# An antibody Fv against an EthD family reductase

The starting design is an antibody Fv whose loops lie mainly along a helical face of an EthD family reductase from Alkalihalobacterium, with one loop reaching the neighbouring strands. Every structure and binding effect described here is inferred by computation, not observed in an experiment.

Target sequence: MAKLLVVYDQPTNKEGFDAHYFGTHIPLAEKLPNVKSVQANRVLGVQNSDLNPYLVVQIEFDNMEELNQNMGSPQGKELTADGKNLMEFISKPPTIMIVD

Starting design: VH: EVQLLESGGDLIQPGGSLRLSCAASGVTISNYMMSWVRQAPGKGLEWVSIIFPFDTTSYADSVKGRFTISRDNSKNTLYLQMHSLRAEDTAVYYCARYKFPPSLDVWGKGTTVTVSS VL: DIVMTQSPSFLSASVGDRVTITCRASQGISDRLAWYQQKPGKAPKLLIQAASTLRSGVPSRFSGSGSGTEFTLTISSLQPEDFATYYCQQLRRLPWTFGQGTKVEIK

Modelled complex:
């Protein structure tokens, strides 16, 4: 099992971010081939950190090979390219982690 | 089959308050962005408000501060709370579901609000 | 706010005519444009998503094109049931504004 864990900091434009993220970005992620799940959660609180996260997203794959093949696919490239449209509403790219 | 049904439209005096409801079936509205759109008699469509999956909201300038969009996920129902109503708020009010590719793909039949002395 | 301007505001045409309605955005909206048909006393009905994608069940005589700031809705052979008002809507930036509408009447 392999997961992409994507952390977005507080947007500079929350309404614009939510409109694009939930209106376009999530739907593109849900079209990824061979994805086991896509889950987004709003951050309700943070302890012991200077981080100011807004949204945490997990994309689950069967294994690392499926993750790499999926992200290299046309759908994966479309999703990555859409990230530039989110940059209008955020001050920096999301933090992306690969976890088991 | 997705269906949206508005209710709560009425004749009301200026300055009054009214709450519109939009009951949904065939869809879990907490999973979607949901919007209100209105149409004054003989006029075009005007986007009014939207609520996002985690209940962030946005409003047209013409209603900001007077209208509040909300939903009750246990009842699968969208609301529009209207205060300080004016004659120019007279319209048919539609609820609508947003769906990708970007569009409002399902509309209710509308409920009529008339603001008149 | 992004202003959407439709042209013409009104047209009258004969059955079988090719009808073109244009929609211009005051700023670039990429392909984030929808077209709706509204018949008197009815709710709007979605025709076209993403400037050019025809919704399932919509007759193939309807088509959409454009990107950026200029968009068109075309009815290749107007039918009696196409009497309606047509609206464009941009969904690129809040507020998601509509054009003022184009009323199509059949001669």
């Amino acid at each position: 099992m392999a997961k992409l864990l994507v952390v977005y900091d507080q947007p500079t434009n929350k309404e614009g971010f939510d409109a694009h993220y939930f209106g376009t970005h999530i739907p593109l992620a849900e079209k990824l081939p061979n994805v086991k799940s896509v889950q987004a959660n709003r951050v309700l609180g943070v302890q012991n950190s200077d981080l100011n996260p807004y949204l945490v997203v997990q994309i689950e794959f069967d294994n690392m090979e499926e993750l790499n093949q999926n992200m290299g696919s046309p759908q994966g490239k479309e999703l990555t390219a859409d990230g530039k449209n989110l940059m209008e509403f955020i001050s920096k790219p999301p933090t992306i982690m690969i976890v088991d | 089959e997705v269906q949206l049904l508005e209710s709560g439209g009425d004749l009301i005096q200026p300055g009054g308050s009214l709450r519109l409801s939009c009951a949904a079936s065939g869809v879990t509205i907490s999973n979607y962005m949901m919007s209100w759109v209105r149409q004054a008699p003989g006029k075009g469509l005007e986007w009014v408000s939207i609520i996002f999956p985690f209940d962030t909201t946005s409003y047209a300038d013409s209603v900001k501060g007077r209208f509040t969009i909300s939903r009750d996920n246990s009842k699968n129902t969208l609301y529009l709370q209207m205060h300080s109503l004016r004659a120019e708020d007279t319209a048919v009010y539609y609820c609508a579901r947003y769906k990708f590719p970007p569009s409002l793909d399902v509309w209710g039949k509308g409920t009529t609000v008339t603001v008149s002395s | 706010d992004i202003v959407m301007t439709q042209s013409p505001s009104f047209l009258s045409a004969s059955v079988g005519d090719r009808v073109t309605i244009t929609c211009r955005a005051s700023q670039g909206i990429s392909d984030r444009l929808a077209w709706y048909q509204q018949k008197p006393g009815k709710a709007p009905k979605l025709l076209i998503q993403a400037a050019s994608t025809l919704r399932s069940g919509v007759p193939s005589r309807f088509s959409g094109s454009g990107s950026g700031t200029e968009f068109t809705l075309t009815i290749s052979s107007l039918q009696p049931e196409d009497f309606a008002t047509y609206y464009c809507q941009q969904l690129r930036r809040l507020p998601w504004t509509f054009g003022q509408g184009t009323k199509v009447e059949i001669k």

Numbering runs sequentially along each chain. Antibody residues are marked heavy or light, and all others belong to the target.

In CDR-H2, heavy F52 rests against D18 and A19, while heavy P53 and heavy F54 meet F22. Heavy T56 hydrogen-bonds to D18 and R42, and heavy S58 to E15. Heavy M33 covers F22 and G23. In CDR-H3, heavy Y98 hydrogen-bonds to the G23 backbone, and heavy F100 lies across T24, P27 and L28. Light R32 hydrogen-bonds to T24, light R92 and light R93 form salt bridges with E88, and light L94 touches E15 and A19.

Each candidate is made from the baseline, the best design so far, and compared with it.

## The helical face and the loops around it

Q: What happens with heavy S58H + heavy F100Y + light R32H?

A: Computed binding goes down sharply. Heavy H58 still touches E15 but lacks serine's hydrogen bond, light H32 only grazes T24, and heavy T56 loses its bond to D18. Heavy Y100 keeps the phenylalanine's contacts. The lost polar contacts may matter, but no single mutation can be blamed.

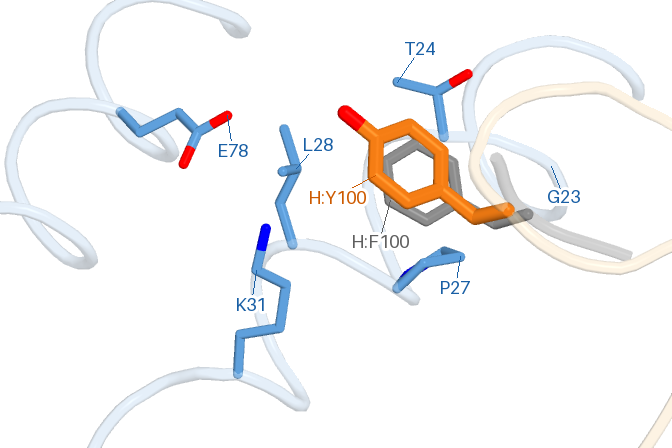
Heavy F100Y near T24, P27 and L28, with the old side chain gray, the new one orange and target residues blue. In every panel, a dashed line is a polar contact in that particular model; some don't hold up in repeat predictions, and the text doesn't count them.

Q: How does heavy P53V, in CDR-H2, fare?

A: It is predicted to destabilize the complex greatly. The proline lies against F22, whereas the valine design cannot be placed reliably on the target. Both residues are nonpolar, so proline's restraint on the loop backbone may be what counts.

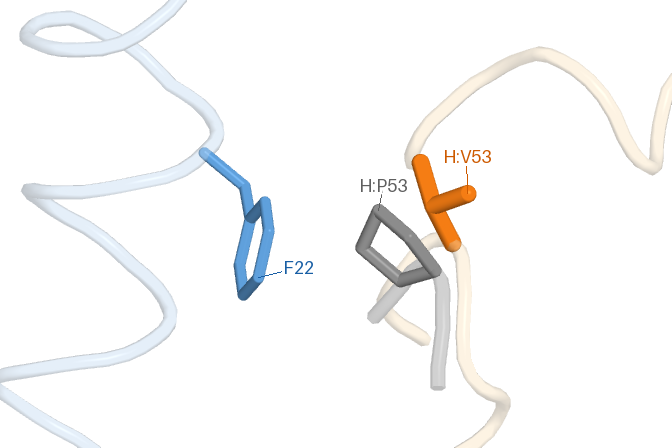
Heavy P53V beside F22.

Q: What about heavy S58Y + light R32L + light L94F?

A: This candidate badly underperforms in silico, and no dependable binding arrangement emerges. Larger rings at heavy 58 and light 94 could crowd E15 and A19, while leucine at light 32 cannot supply the hydrogen bond to T24. Any of these might contribute.

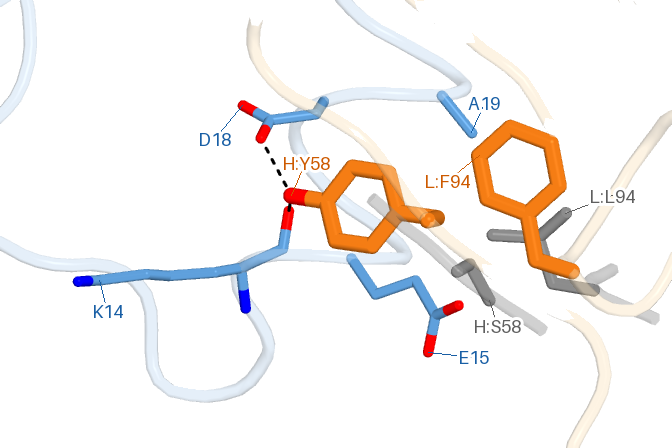
Heavy S58Y and light L94F around E15, D18 and A19.

Q: What does heavy D55G, in CDR-H2, do?

A: The modelled interface deteriorates severely, leaving the Fv's position uncertain. The aspartate has no persistent target contact, so contacts do not explain this. Glycine may loosen a turn that positions its neighbours.

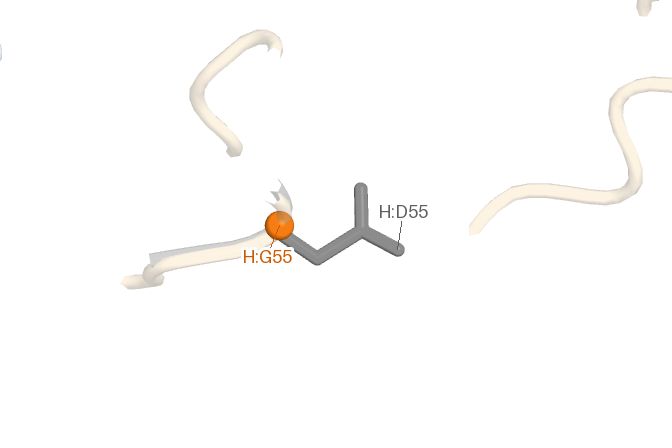
Heavy D55G, with no target residue near enough to be drawn.

Q: And heavy S58A by itself?

A: Computed binding goes up, and this candidate becomes the baseline. Alanine keeps the contact with E15 while giving up the hydrogen bond. An exposed glutamate can bond to water instead, so serine's hydroxyl may have offered little over a small nonpolar side chain.

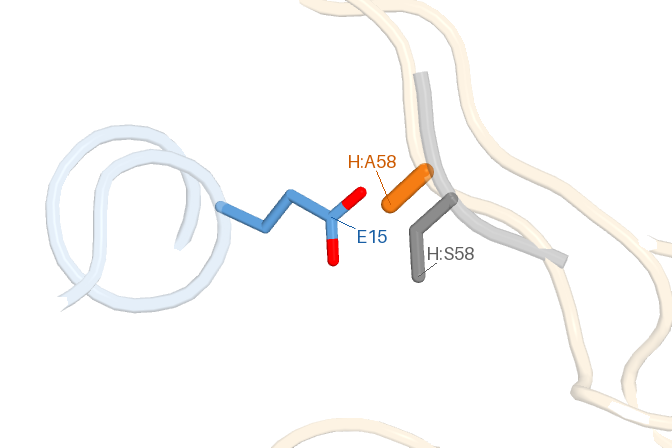
Heavy S58A next to E15.

## CDR-H2, from E15 to the strands

Q: What follows from heavy P53W + heavy F54V + light R32L?

A: The combination is computed to be highly unfavorable and yields no trustworthy docked structure. It replaces the proline beside F22 with a bulky ring, removes the phenylalanine spanning F22, A40, N41 and R42, and takes away light R32's bond to T24. Losing the proline is a plausible cause, given heavy P53V, but is not isolated here.

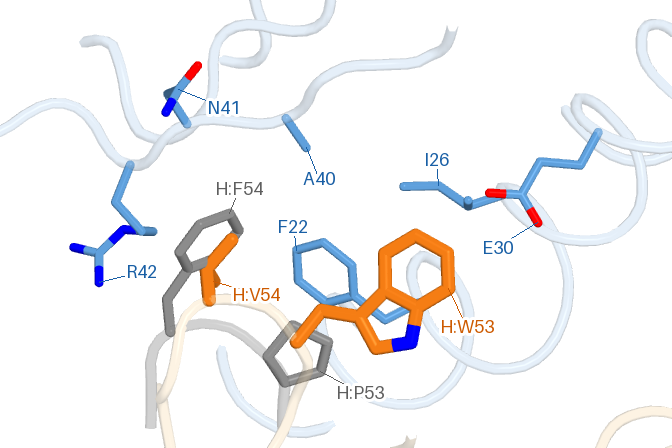
Heavy P53W and heavy F54V near F22, A40, N41 and R42.

Q: How does heavy A58P compare?

A: It underperforms in silico. Proline still touches E15 and heavy T56 gains contact with D18, but light R32 loses its hydrogen bond to T24. Proline's backbone constraint may shift how the Fv sits, something the similarly small alanine would avoid.

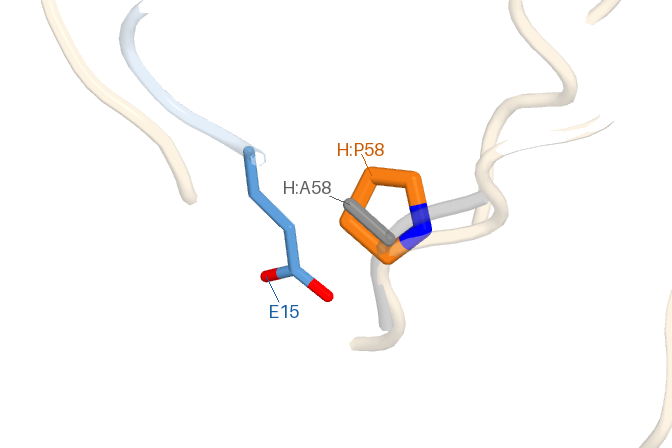
Heavy A58P next to E15.

Q: What is the effect of heavy F52W?

A: Computed binding falls steeply. Phenylalanine fits against D18 and A19, but with tryptophan the model finds no convincing placement. The larger ring system probably lacks room so close to the helix.

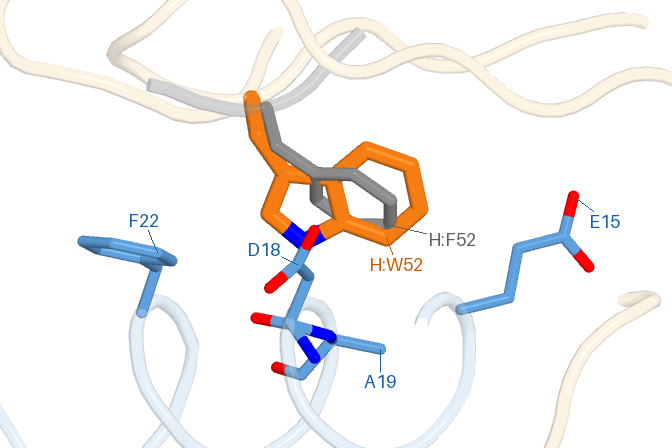
Heavy F52W facing D18, A19 and F22.

Q: What about heavy F54I?

A: This mutation is predicted to stabilize the complex and joins the baseline. Isoleucine keeps F22 and trades the ring's contacts with A40, N41 and R42 for one with L55, while heavy T56 settles against R42. A compact, branched side chain seems to suit the nonpolar patch formed by F22 and L55.

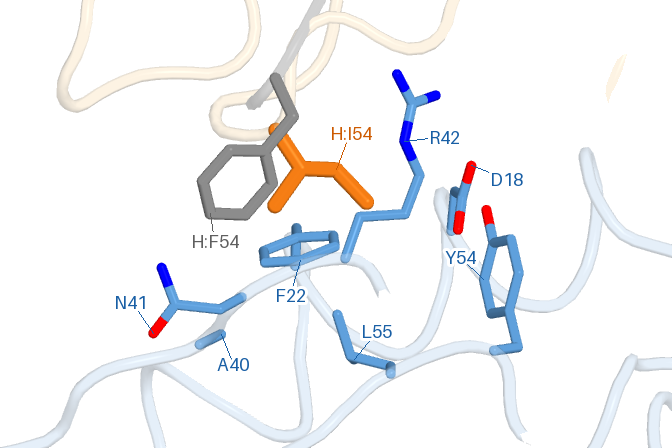
Heavy F54I among F22, A40, N41, R42 and L55.

## The light chain and heavy loops along the helices

Q: How does light R93Y, in CDR-L3, fare?

A: Computed binding is essentially unchanged, so the baseline keeps its arginine. Tyrosine replaces the salt bridge to E88 with a hydrogen bond and lays its ring against E88 and F89. The added surface may roughly offset the lost charge pairing.

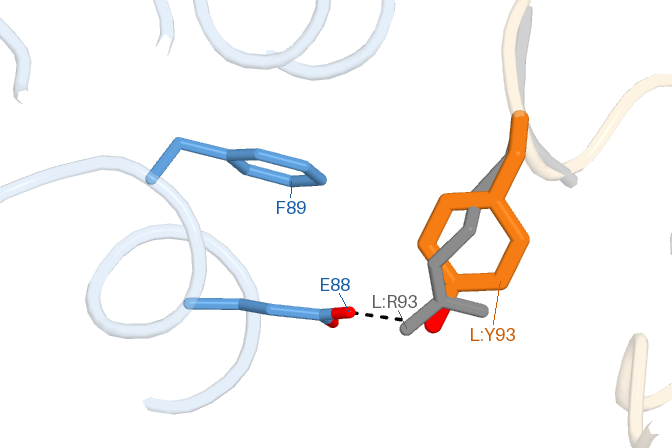
Light R93Y beside E88 and F89.

Q: What happens with heavy I54F + heavy T56S + heavy A58S?

A: The modelled interface deteriorates. Heavy F54 returns to A40, N41 and R42, with a backbone hydrogen bond to R42, but leaves L55. Heavy S58 regains its bond to E15, and heavy S56 keeps D18 but no longer leans on R42. Reversing the earlier favorable mutations could explain the decline, so the effect of heavy T56S is unclear. Extra hydrogen bonds do not guarantee a better prediction.

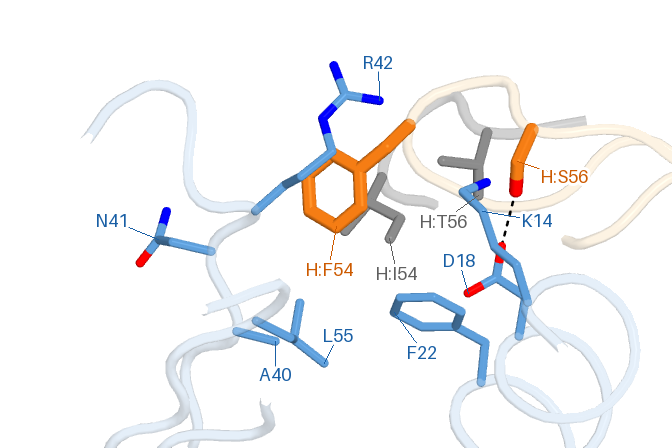
Heavy I54F and heavy T56S near D18, F22, R42 and L55.

Q: And heavy P102Y + light R32A + light R93Y?

A: This candidate outperforms the baseline in silico, and all its mutations are carried forward. In CDR-H3, heavy Y102 hydrogen-bonds to T24, where the proline had no lasting target contact. Light A32 gives up arginine's hold on that same threonine, and light Y93 again engages E88 and F89. Since light R93Y was neutral alone, the handover of T24 between chains may be responsible, although the mutations could depend on one another.

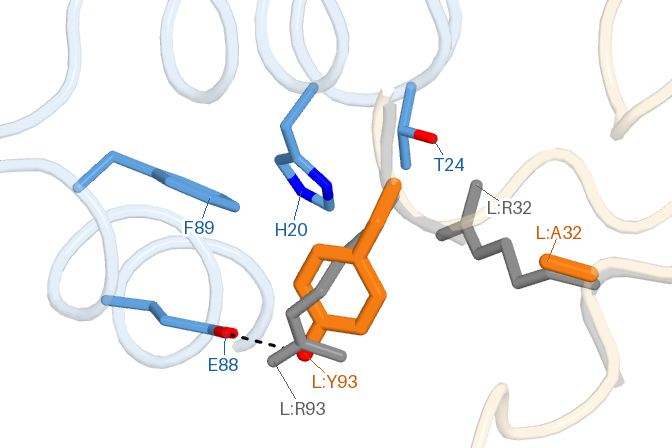
Light R93Y and light R32A near H20, T24, E88 and F89.

## CDR-H3, CDR-H2 and CDR-L3 around G23, F22 and E88

Q: What does heavy Y98I, in CDR-H3, do?

A: It is predicted to destabilize the complex substantially. Tyrosine both covers G23 and hydrogen-bonds to its backbone, whereas isoleucine makes no sustained target contact. A new contact between heavy F100 and K31 does not compensate. Glycine leaves the helix backbone accessible, and isoleucine is probably too short to reach it.

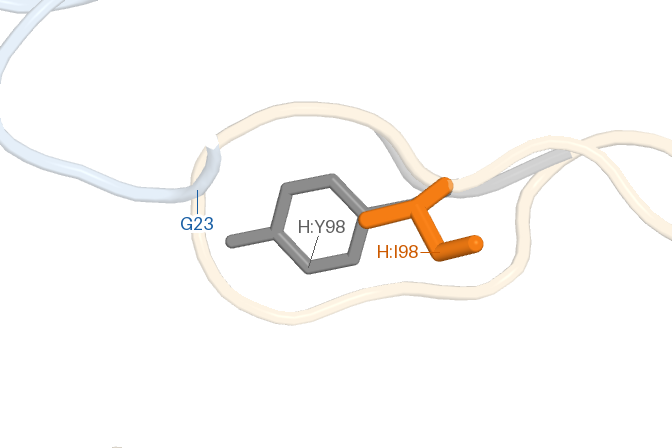
Heavy Y98I opposite G23.

Q: How does heavy I54G compare?

A: Computed binding goes down. Glycine gives up F22 and L55 and only brushes R42, though heavy T56 gains a hydrogen bond to R42. Isoleucine's advantage over phenylalanine therefore seems to come from filling the patch well, and not simply from being smaller.

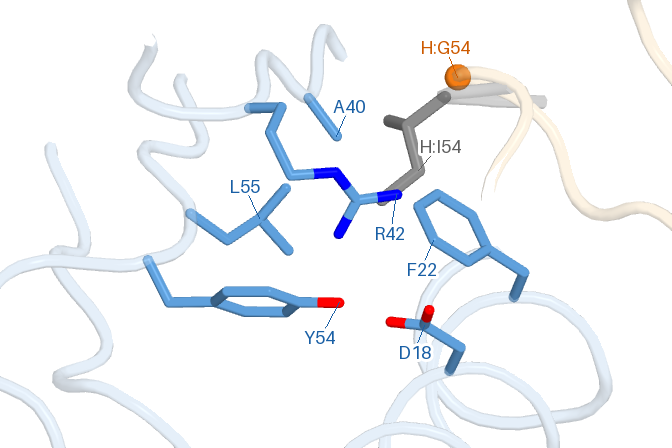
Heavy I54G near F22, R42 and L55.

Q: What follows from heavy T56S + heavy A58S + light Y93S?

A: The set is computed to be unfavorable. Heavy S56 holds D18 but loses R42, and heavy S58 bonds to E15 again. Light S93 falls short of E88 and F89, and heavy Y102 loses its bond to T24. The serines appear to cover too little surface, though their separate effects are unknown.

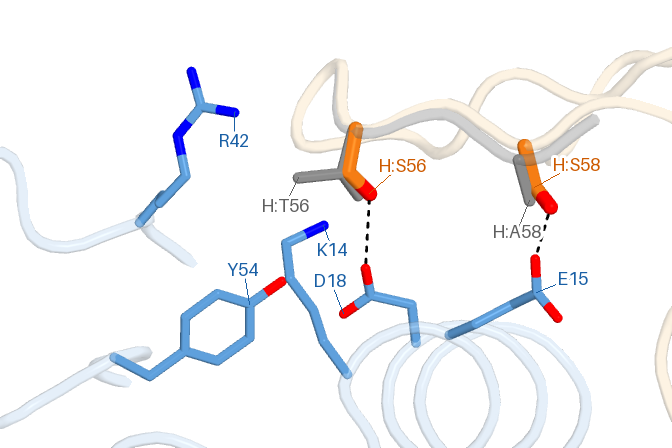
Heavy T56S and heavy A58S near E15, D18 and R42.

Q: What about heavy P53R + heavy T56P + heavy F100L?

A: The candidate underperforms by a wide margin in silico, with no well-defined complex. It puts a charge beside F22, removes the hydroxyl that bonds to D18, and shrinks the side chain spanning T24, P27 and L28. Moving a proline within CDR-H2 may also reshape that loop, but the causes cannot be separated.

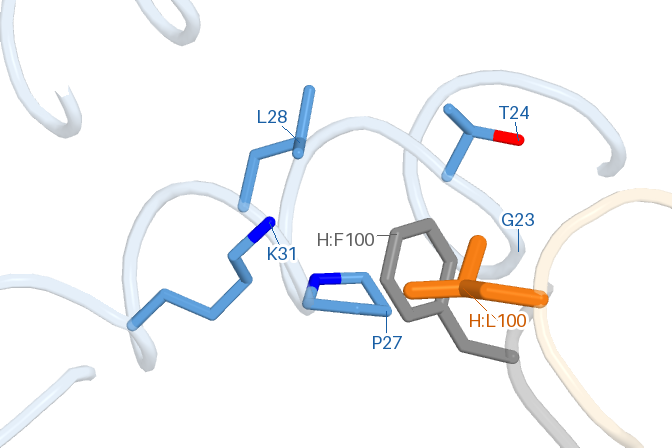
Heavy F100L facing T24, P27 and L28.

Q: What is the effect of heavy F52I + heavy I54L + light Y93G?

A: The modelled interface deteriorates. Heavy I52 keeps D18, A19 and F22, but heavy L54 trades L55 for N41 and R42, and light G93 leaves E88 and F89. Heavy M33 shifts from F22 to A19, heavy T56 moves from R42 toward E15 and D18, and heavy Y102 loses its bond to T24. These scattered changes suggest that the Fv sits differently, without singling out a mutation.

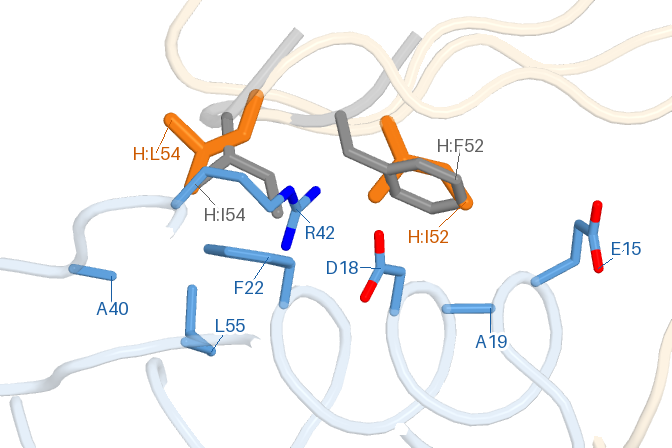
Heavy F52I and heavy I54L around D18, A19, F22, R42 and L55.

Q: How does heavy Y98F fare?

A: Computed binding drops. Phenylalanine still covers G23 but has no hydroxyl to bond to its backbone. The loss is milder than with isoleucine, suggesting that the ring and the hydroxyl each contribute.

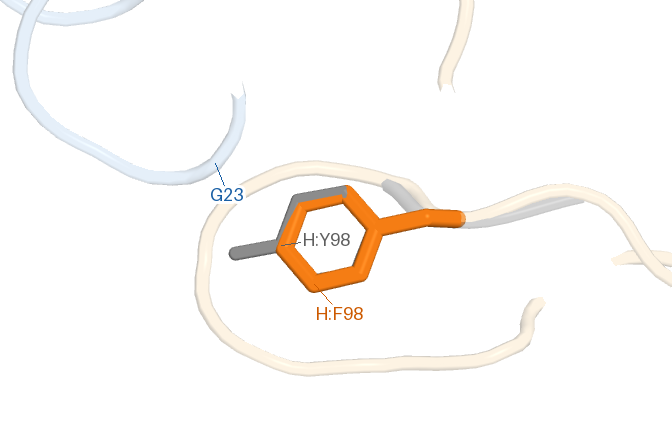
Heavy Y98F opposite G23.

## The whole interface

The best design carries heavy F54I + heavy S58A + heavy P102Y + light R32A + light R93Y. It far outperforms the start in silico, and its interface is modelled with confidence.

Final design: VH: EVQLLESGGDLIQPGGSLRLSCAASGVTISNYMMSWVRQAPGKGLEWVSIIFPIDTTAYADSVKGRFTISRDNSKNTLYLQMHSLRAEDTAVYYCARYKFPYSLDVWGKGTTVTVSS VL: DIVMTQSPSFLSASVGDRVTITCRASQGISDALAWYQQKPGKAPKLLIQAASTLRSGVPSRFSGSGSGTEFTLTISSLQPEDFATYYCQQLRYLPWTFGQGTKVEIK

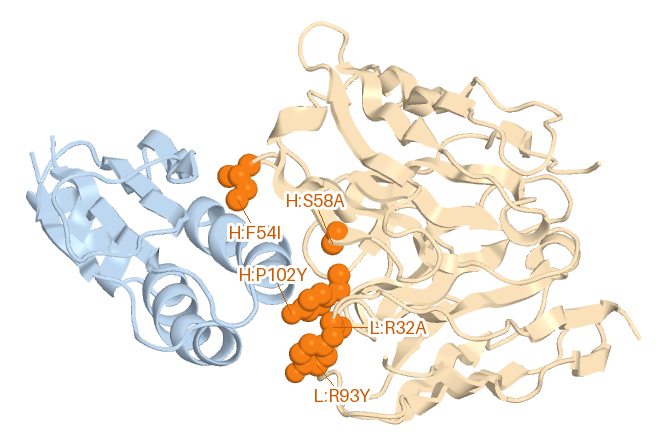
The final complex, with the target pale blue, the binder pale orange and side chains that differ from the start shown as orange spheres.

Q: What does this target want from a binder?

A: The predictions favor close nonpolar cover around F22, supplied by heavy M33, heavy F52, heavy P53 and a branched isoleucine at heavy 54 that also reaches L55. They favor tyrosine at heavy 98, with its ring over G23 and its hydroxyl on the backbone, and alanine at heavy 58 beside E15.

Other features of the best model are less directly tested. Heavy T56 bridges D18 and R42, heavy F100 covers T24, P27 and L28, and heavy Y102 bonds to T24 alongside a small light A32. Light L94 covers E15 and A19, light R92 pairs with E88, and either arginine or tyrosine serves at light 93.

The predictions argue against replacing heavy P53, putting glycine at heavy 54 or 55, enlarging heavy 52 to tryptophan, placing proline at heavy 58, or removing the ring or hydroxyl of heavy Y98.